Interviewer: The target is a NUDIX domain-containing protein from Oceanospirillum: MSRERIAALPVRKRKNRADEICLVTSRQHGYWMIPMGKKERKLSKADVARLEAYEEAGVLGTLSRRKCFAVNTCSGKKGKKRSVIIYPMKVRNILKRWPEKRERKRCWIPVKKLKKYLADKTLAKAISKQLI

The starting design is an 82-residue minibinder: SEAELDAKVEGFYKKTSQAVKDDNVKDARKYKDQALKTQSKNPDSFVKKLQLYSSQVLKAPNTDHQEIWLQGLSKYKDLARQ

Backbone model:
């Protein structure tokens, strides 16, 4: 059974500055990642992406369905392969209180710094190529 | 009874939807919370509500209402996993 993860890629536009990506820390090890989770029965992948962005990062917005893409990576412990389906999201609101605020830190970084911050360097490279 | 609880949940869901149409965030939150409280007493139909809340997130007129529907969706997801 392949490991599939559904992720949101929250992007906010900055006036006179580069666009920024929302990252969150993982619960267990505190590594920087994008909001993501497992598929859910009876929900579309887009629904899961919206929900994970809300629950993990406290961000609301609209998905760019036409720009979703997949990244095959070997991240995680033990080096297991997984597929991450990524839905870019135009951020419309950033909440001050959200479900996982007490368990995760949140930050906003410019796209050019993704490789520095994301623990999964394969994922960072793929995202950087998609967000020009 | 189960039928009575289902009718109450449906009533609160309809009031939530109407409050959203009226752009009444306070009432939408109130009725959504009442729907969730009532639904927790009857888990058999929560999967159907999961899909209904998901569709409402897409239709939300602004992010205040989007958040309300996402709160409900998150709770129904938790109930569906039990």
């Amino acid at each position: 059974m392949s490991r599939e993860r559904i992720a949101a890629l929250p992007v906010r536009k900055r006036k006179n500055r580069a666009d920024e990506i929302c990252l969150v820390t993982s619960r267990q090890h505190g590594y920087w990642m994008i909001p993501m989770g497992k598929k859910e029965r009876k929900l579309s992948k887009a629904d899961v992406a919206r929900l994970e962005a809300y629950e993990e990062a406290g961000v609301l917005g609209t998905l760019s369905r036409r720009k979703c893409f997949a990244v095959n990576t070997c991240s995680g412990k033990k080096g297991k392969k997984r597929s991450v389906i990524i839905y870019p999201m135009k951020v419309r609101n950033i909440l001050k209180r959200w479900p996982e605020k007490r368990e995760r830190k949140r930050c906003w970084i410019p796209v050019k710094k993704l490789k520095k911050y994301l623990a999964d360097k394969t994922l960072a490279k793929a995202i950087s190529k998609q967000l020009i | 009874s189960e039928a009575e609880l289902d009718a109450k949940v449906e009533g609160f869901y309809k009031k939530t939807s109407q409050a959203v149409k009226d752009d009444n965030v306070k009432d939408a939150r109130k009725y959504k919370d009442q729907a969730l409280k009532t639904q927790s007493k009857n888990p058999d139909s929560f999967v159907k509500k999961l899909q209904l809340y998901s569709s409402q997130v897409l239709k939300a007129p602004n992010t205040d209402h989007q958040e309300i529907w996402l709160q409900g969706l998150s709770k129904y997801k938790d109930l569906a996993r039990q």

Where do they meet?

Designer: Binder helices 3 and 4 lie against a surface where the target's L51, Y54, L60 and L95 offer hydrophobic contact, alongside its charged E40, K42, D47 and E55. Every structure and binding outcome here comes from computation rather than experiment.

Interviewer: Call the best design so far the baseline. The first mutant combines L36V in helix 2 with K48E in helix 3, where neither original residue steadily touches the target. Is binding diminished?

Designer: No, it is predicted to be enhanced, and both substitutions are kept. Neither new residue makes steady contact, though binder L58 now rests against target R50. The effect may be indirect, and neither substitution can be credited alone.

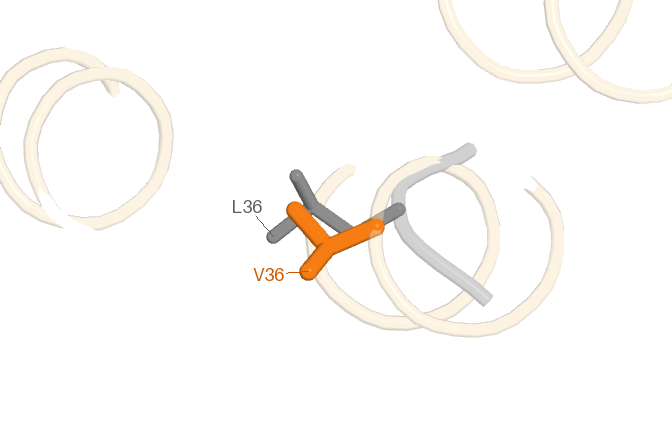
L36V, with no target residue near enough to draw; close-ups show old side chains in gray, new ones in orange and target residues in blue. Each close-up shows one of several predicted models, with close polar atoms joined by dashes; some don't hold up in repeat predictions, and the text doesn't count them.

Interviewer: In helix 4, E67 touches target L60 and L95, and L73 touches target L43 and L51. Would an E67L, L73W mutant outcompete the baseline?

Designer: No, it is predicted to lose badly, with no reliable binding arrangement. Tryptophan may be too bulky for the leucine's place, but E67L could also contribute.

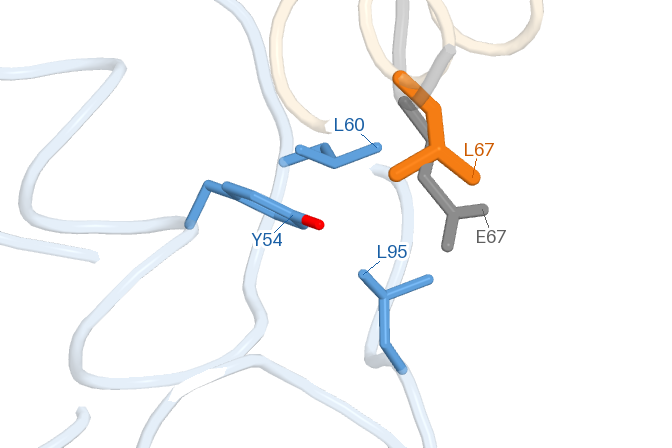
E67L beside target Y54, L60 and L95.

Interviewer: On the same helix, T63 sits against target L60, R92 and N93, while S74 hydrogen-bonds to target E55. Is T63L with S74F expected to increase affinity?

Designer: No, a large decrease is expected, and the binder's placement becomes uncertain. Two small hydroxyl side chains turn larger and nonpolar beside polar target residues, a plausible mismatch at either position.

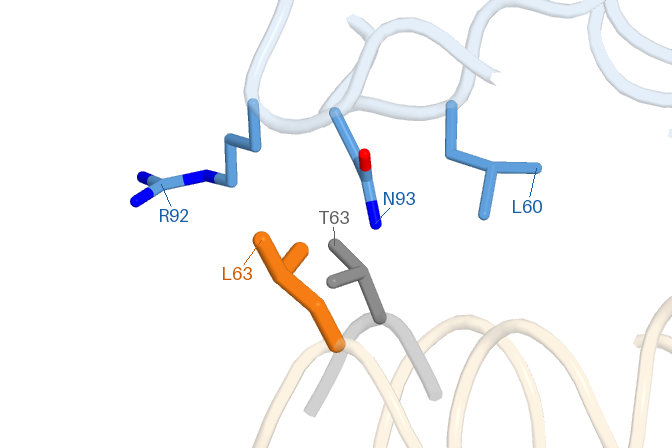
T63L beside target L60, R92 and N93.

Interviewer: Midway along helix 4, L70 lies against target L51 and Y54, and Q71 touches that tyrosine too. True or false: an L70R, Q71E mutant and the baseline bind about equally?

Designer: False. Predicted binding is far worse, and no convincing complex forms. Pushing a charge into a hydrophobic contact is probably costly, although I cannot separate the substitutions.

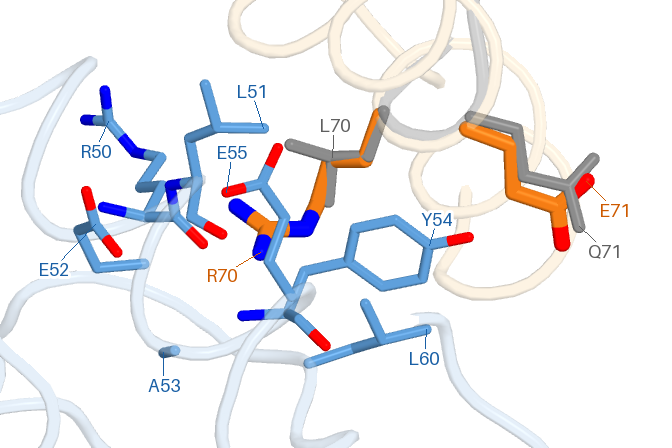
L70R and Q71E laid onto the earlier pose, with target residues including R50, L51, Y54 and E55.

Interviewer: Consider E67H alone, replacing the glutamate that touches target L60 and L95. Does it raise, lower or preserve binding?

Designer: It preserves predicted binding, so the baseline stays. H67 keeps both leucine contacts and adds target Y54, while binder Q71 loses its contact with that ring. This suggests that the negative charge at position 67 is dispensable.

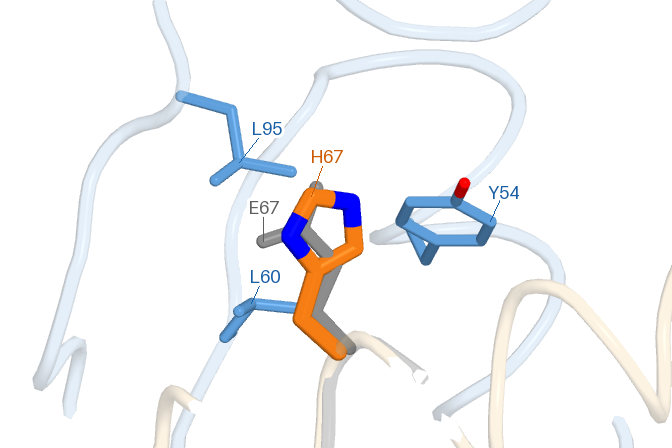
E67H beside target Y54, L60 and L95.

Interviewer: V57 in helix 3 only grazes target R50. Is V57I predicted to improve on the baseline?

Designer: No, the prediction is a step backward. I57 brushes target D47 and R50, and binder L70 gains contact with that arginine. These contacts don't explain the decline.

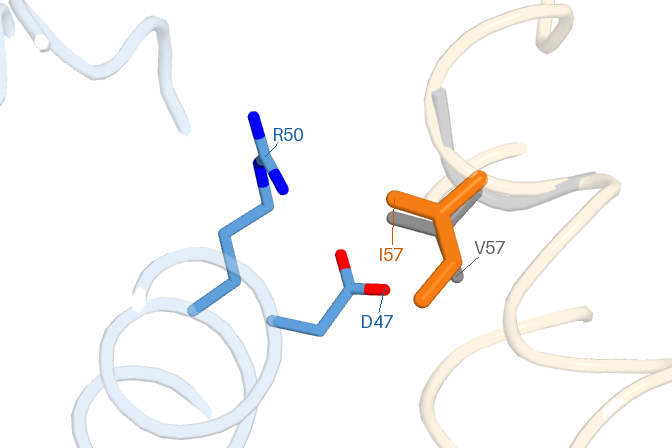
V57I beside target D47 and R50.

Interviewer: H65 in helix 4 has no lasting contact with the target. Is binding diminished in the H65F mutant?

Designer: No, modelled binding is enhanced, and H65F joins the baseline. F65 makes no lasting contact either, yet binder D44 now forms a salt bridge with target R41 and touches target K42, which also pairs with binder E48. Binder S74 loses its packing against target E55. Phenylalanine may adjust how the binder's helices sit together, bringing its acidic residues toward the target's basic loop.

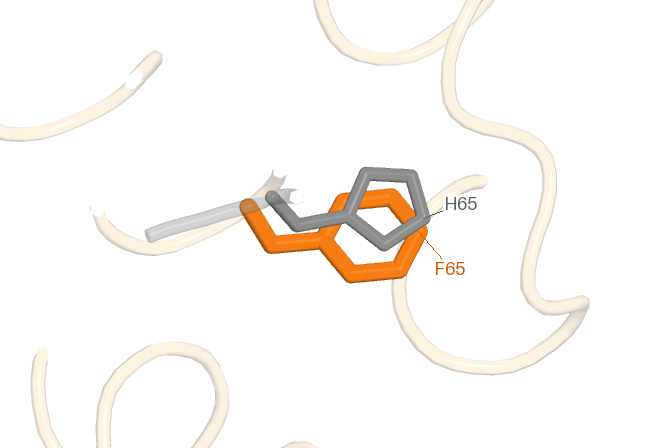
H65F, with no target residue near enough to draw.

Interviewer: D44 in helix 3 has that bridge to target R41, and R81 in helix 4 has one to target E40. Would a D44E, R81V mutant outcompete the baseline?

Designer: No, it is predicted to lose. Neither replacement holds a target contact, and binder E48 and Q51 lose their polar links to target K42. New packing elsewhere, including binder L50 against that lysine, apparently cannot make up for the lost charge pairs. Either substitution could be responsible.

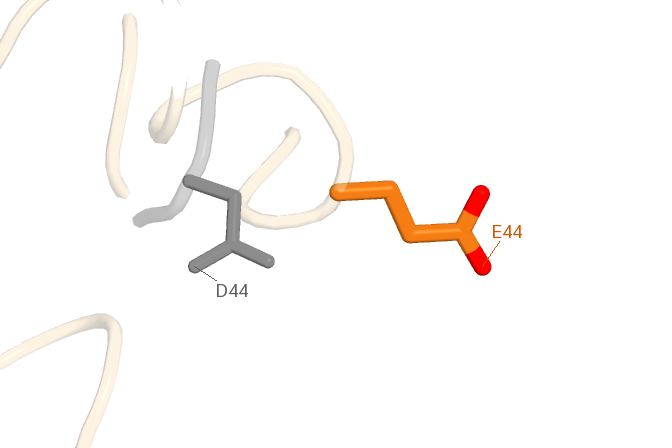
D44E, with the old binder laid onto the new pose and no target residue near enough to draw.

Interviewer: Q66 in helix 4 leans on target L60 and hydrogen-bonds to the backbone of target G61. Is Q66N expected to increase affinity?

Designer: No, a large decrease is expected. N66 loses the hydrogen bond and scarcely reaches target L60. The salt bridges from binder D44 and E48 also go, as does the backbone hydrogen bond from binder A60 to target R92. The shorter side chain may leave this spot underfilled and loosen the wider interface.

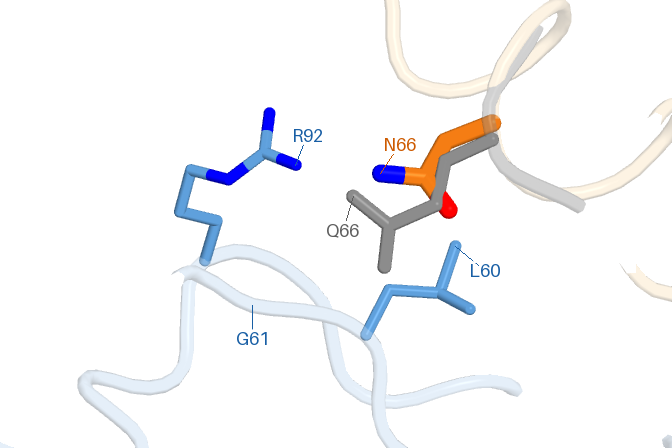
Q66N beside target L60, G61 and R92.

Interviewer: Take Q66L at that same glutamine, with K32Q at a helix 2 position lacking steady target contact. True or false: this mutant and the baseline bind about equally?

Designer: False. It is predicted to bind better, and both substitutions carry forward. L66 lies against target L60 without the hydrogen bond to target G61, and binder E67 picks up contact with target L60 too. Together with Q66N, this suggests that filling the space matters more than the hydrogen bond, though K32Q may share the credit.

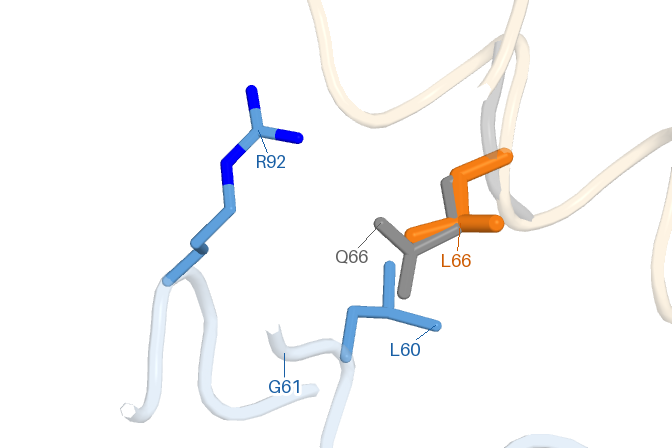
Q66L beside target L60, G61 and R92.

Interviewer: Consider P61N with E67D. P61, in the loop before helix 4, hydrogen-bonds through its backbone to target R92, and E67 now spans target Y54, L60 and L95. Does the pair raise, lower or preserve binding?

Designer: It lowers predicted binding. N61 keeps the backbone bond, but D67 reaches only target L60. Binder Q71 loses its hydrogen bond to target Y54, and binder L73 slips from target L43 and D47. Aspartate may be too short, and removing proline may also loosen the loop.

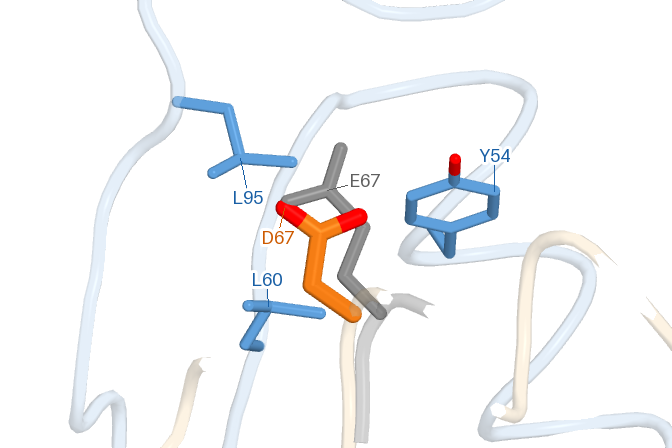
E67D beside target Y54, L60 and L95.

Interviewer: Now E67Q replaces that same glutamate, and L70Y replaces the leucine touching target R50, L51 and Y54. Is this predicted to be an improvement?

Designer: No, it is computed to be a long step backward. Q67 loses target L60, Y70 trades target L51 for L60, and binder L73 loses target L43. Binder Q51 does gain a hydrogen bond to target D47. Tyrosine may fit poorly where leucine sits, but its effect isn't isolated.

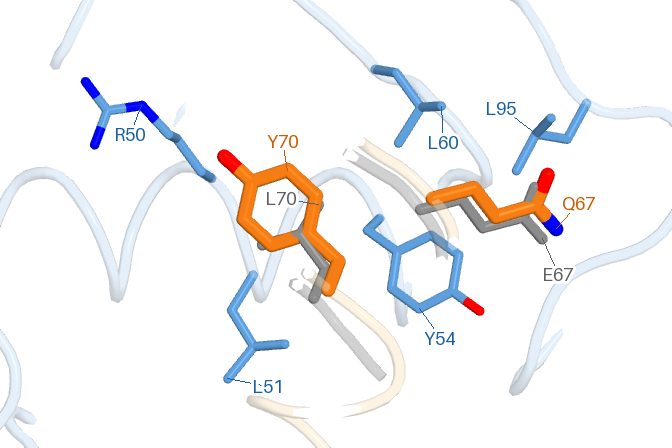
L70Y and E67Q beside target R50, L51, Y54, L60 and L95.

Interviewer: Further along helix 4, L73 touches target L43, D47 and L51. K77 lies against target E40 and L51 and forms salt bridges with target E52 and E55. Is binding diminished by L73F with K77G?

Designer: Yes, severely in the prediction, which leaves the binder without a dependable position. Glycine removes lysine's charge and carbon chain and tends to destabilize helices. That could suffice, although phenylalanine may also crowd its site.

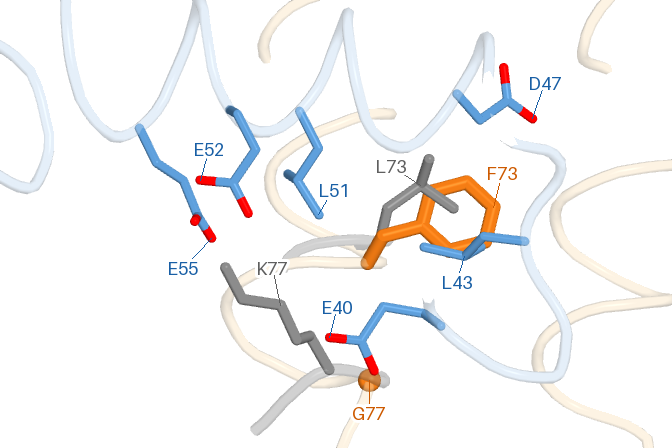
L73F and K77G laid onto the earlier pose, with target E40, L43, D47, L51, E52 and E55.

Interviewer: Return to E67, against target Y54, L60 and L95, and L70, against target R50, L51 and Y54. Would an E67M, L70W mutant outcompete the baseline?

Designer: No, it is expected to lose by a wide margin, and no trustworthy complex emerges. Both replacements are hydrophobic, so that property alone seems insufficient. As with L70Y, a large ring may not fit, though methionine's part is unknown.

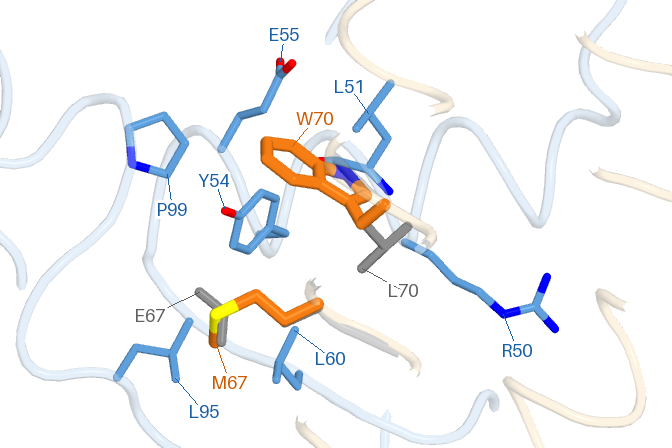
L70W and E67M laid onto the earlier pose, with target residues including R50, L51, Y54, L60 and L95.

Interviewer: Pair L70E, at that same leucine, with A60D, at a loop alanine whose backbone hydrogen-bonds to target R92. Is affinity expected to increase?

Designer: No, a steep drop is expected, with no settled binding mode. Although target arginines lie near both positions, burying a carboxylate against target L51 and Y54 is probably unfavorable. A60D could add its own penalty.

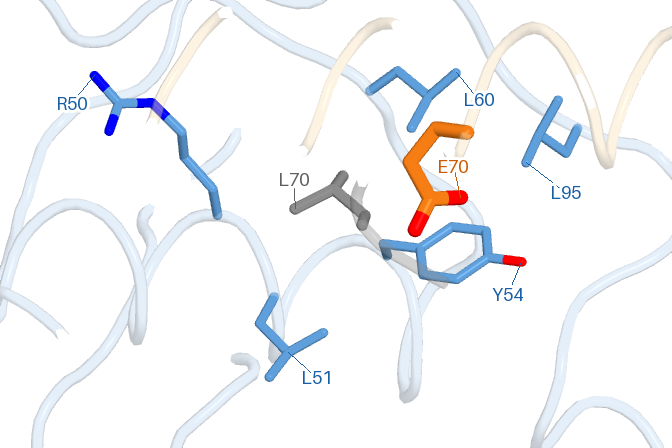
L70E laid onto the earlier pose, with target R50, L51, Y54, L60 and L95.

Interviewer: S74 in helix 4 hydrogen-bonds to target E55. True or false: the S74H mutant and the baseline bind about equally?

Designer: True, as modelled, so the baseline keeps serine. H74 retains the hydrogen bond and rests against target E55 and P99. Meanwhile binder L73 loses target D47, and binder Y76 loses its hydrogen bond to the backbone of target K42. The gains and losses may cancel, and there appears to be room for a larger polar residue.

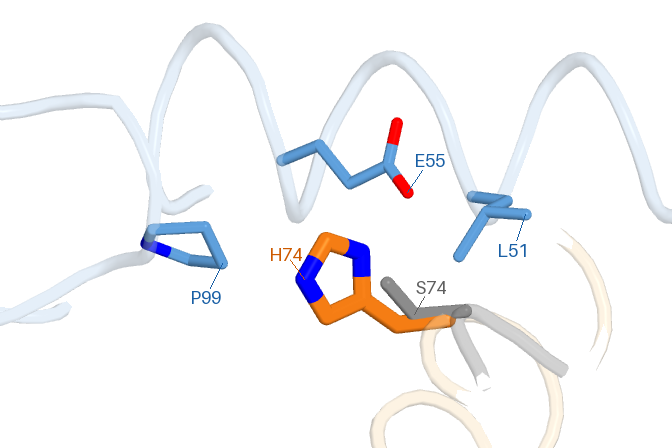
S74H beside target L51, E55 and P99.

Interviewer: Consider Q51W with E67Q. Q51 in helix 3 hydrogen-bonds to the backbone of target K42, and E67 still touches target Y54, L60 and L95. Does this raise, lower or preserve binding?

Designer: It lowers computed binding. W51 touches target K42 without the hydrogen bond, and Q67 again loses target L60. Binder E48 loses its salt bridge, and binder L73 loses target L43 and D47. Either substitution could be disturbing the fit.

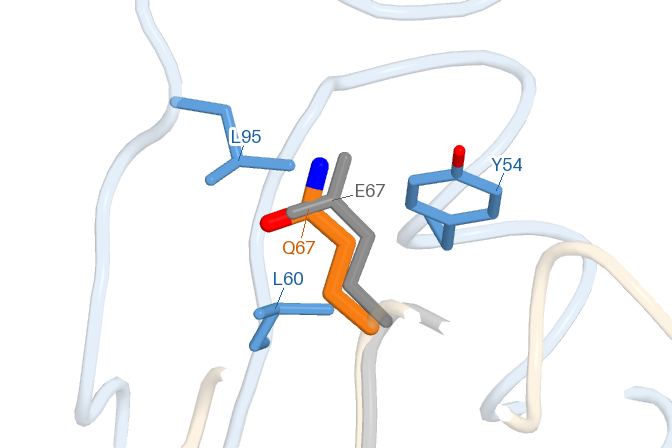
E67Q beside target Y54, L60 and L95.

Interviewer: Which design comes out best overall?

Designer: The one carrying K32Q, L36V, K48E, H65F and Q66L. It is predicted to bind far better than the starting design, with a confidently modelled interface.

Its sequence is: SEAELDAKVEGFYKKTSQAVKDDNVKDARKYQDQAVKTQSKNPDSFVEKLQLYSSQVLKAPNTDFLEIWLQGLSKYKDLARQ

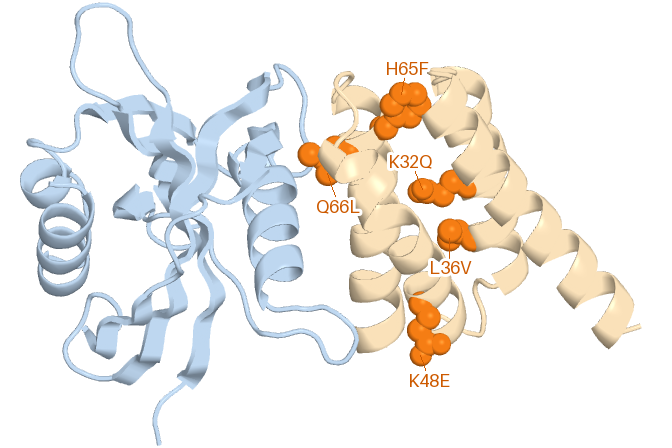
The final complex, with the target pale blue, the binder pale orange and side chains that differ from the start as orange spheres.

Interviewer: What does this target want from a binder?

Designer: The predictions favor a helix 4 face of medium-sized aliphatic residues: L66 against target L60, L70 against target R50, L51 and Y54, and L73 against target L43, D47 and L51. Binder position 67 seems to need enough reach to cover target L60 and L95, which glutamate and histidine both provide.

Around that core they favor complementary charges, with binder D44 and E48 facing target R41 and K42, binder K77 facing target E52 and E55, and binder R81 facing target E40. They retain hydrogen-bonding side chains at binder positions 51, 63, 71 and 74, and a loop backbone that meets target R92. Phenylalanine at binder position 65 helps too, apparently indirectly.

They disfavor asparagine at binder position 66 and isoleucine at 57. They also argue against charges at 70, large rings at 70 or 73, shortening 67 and removing the outer salt bridges, though those warnings rest on paired substitutions and are less certain for any single position.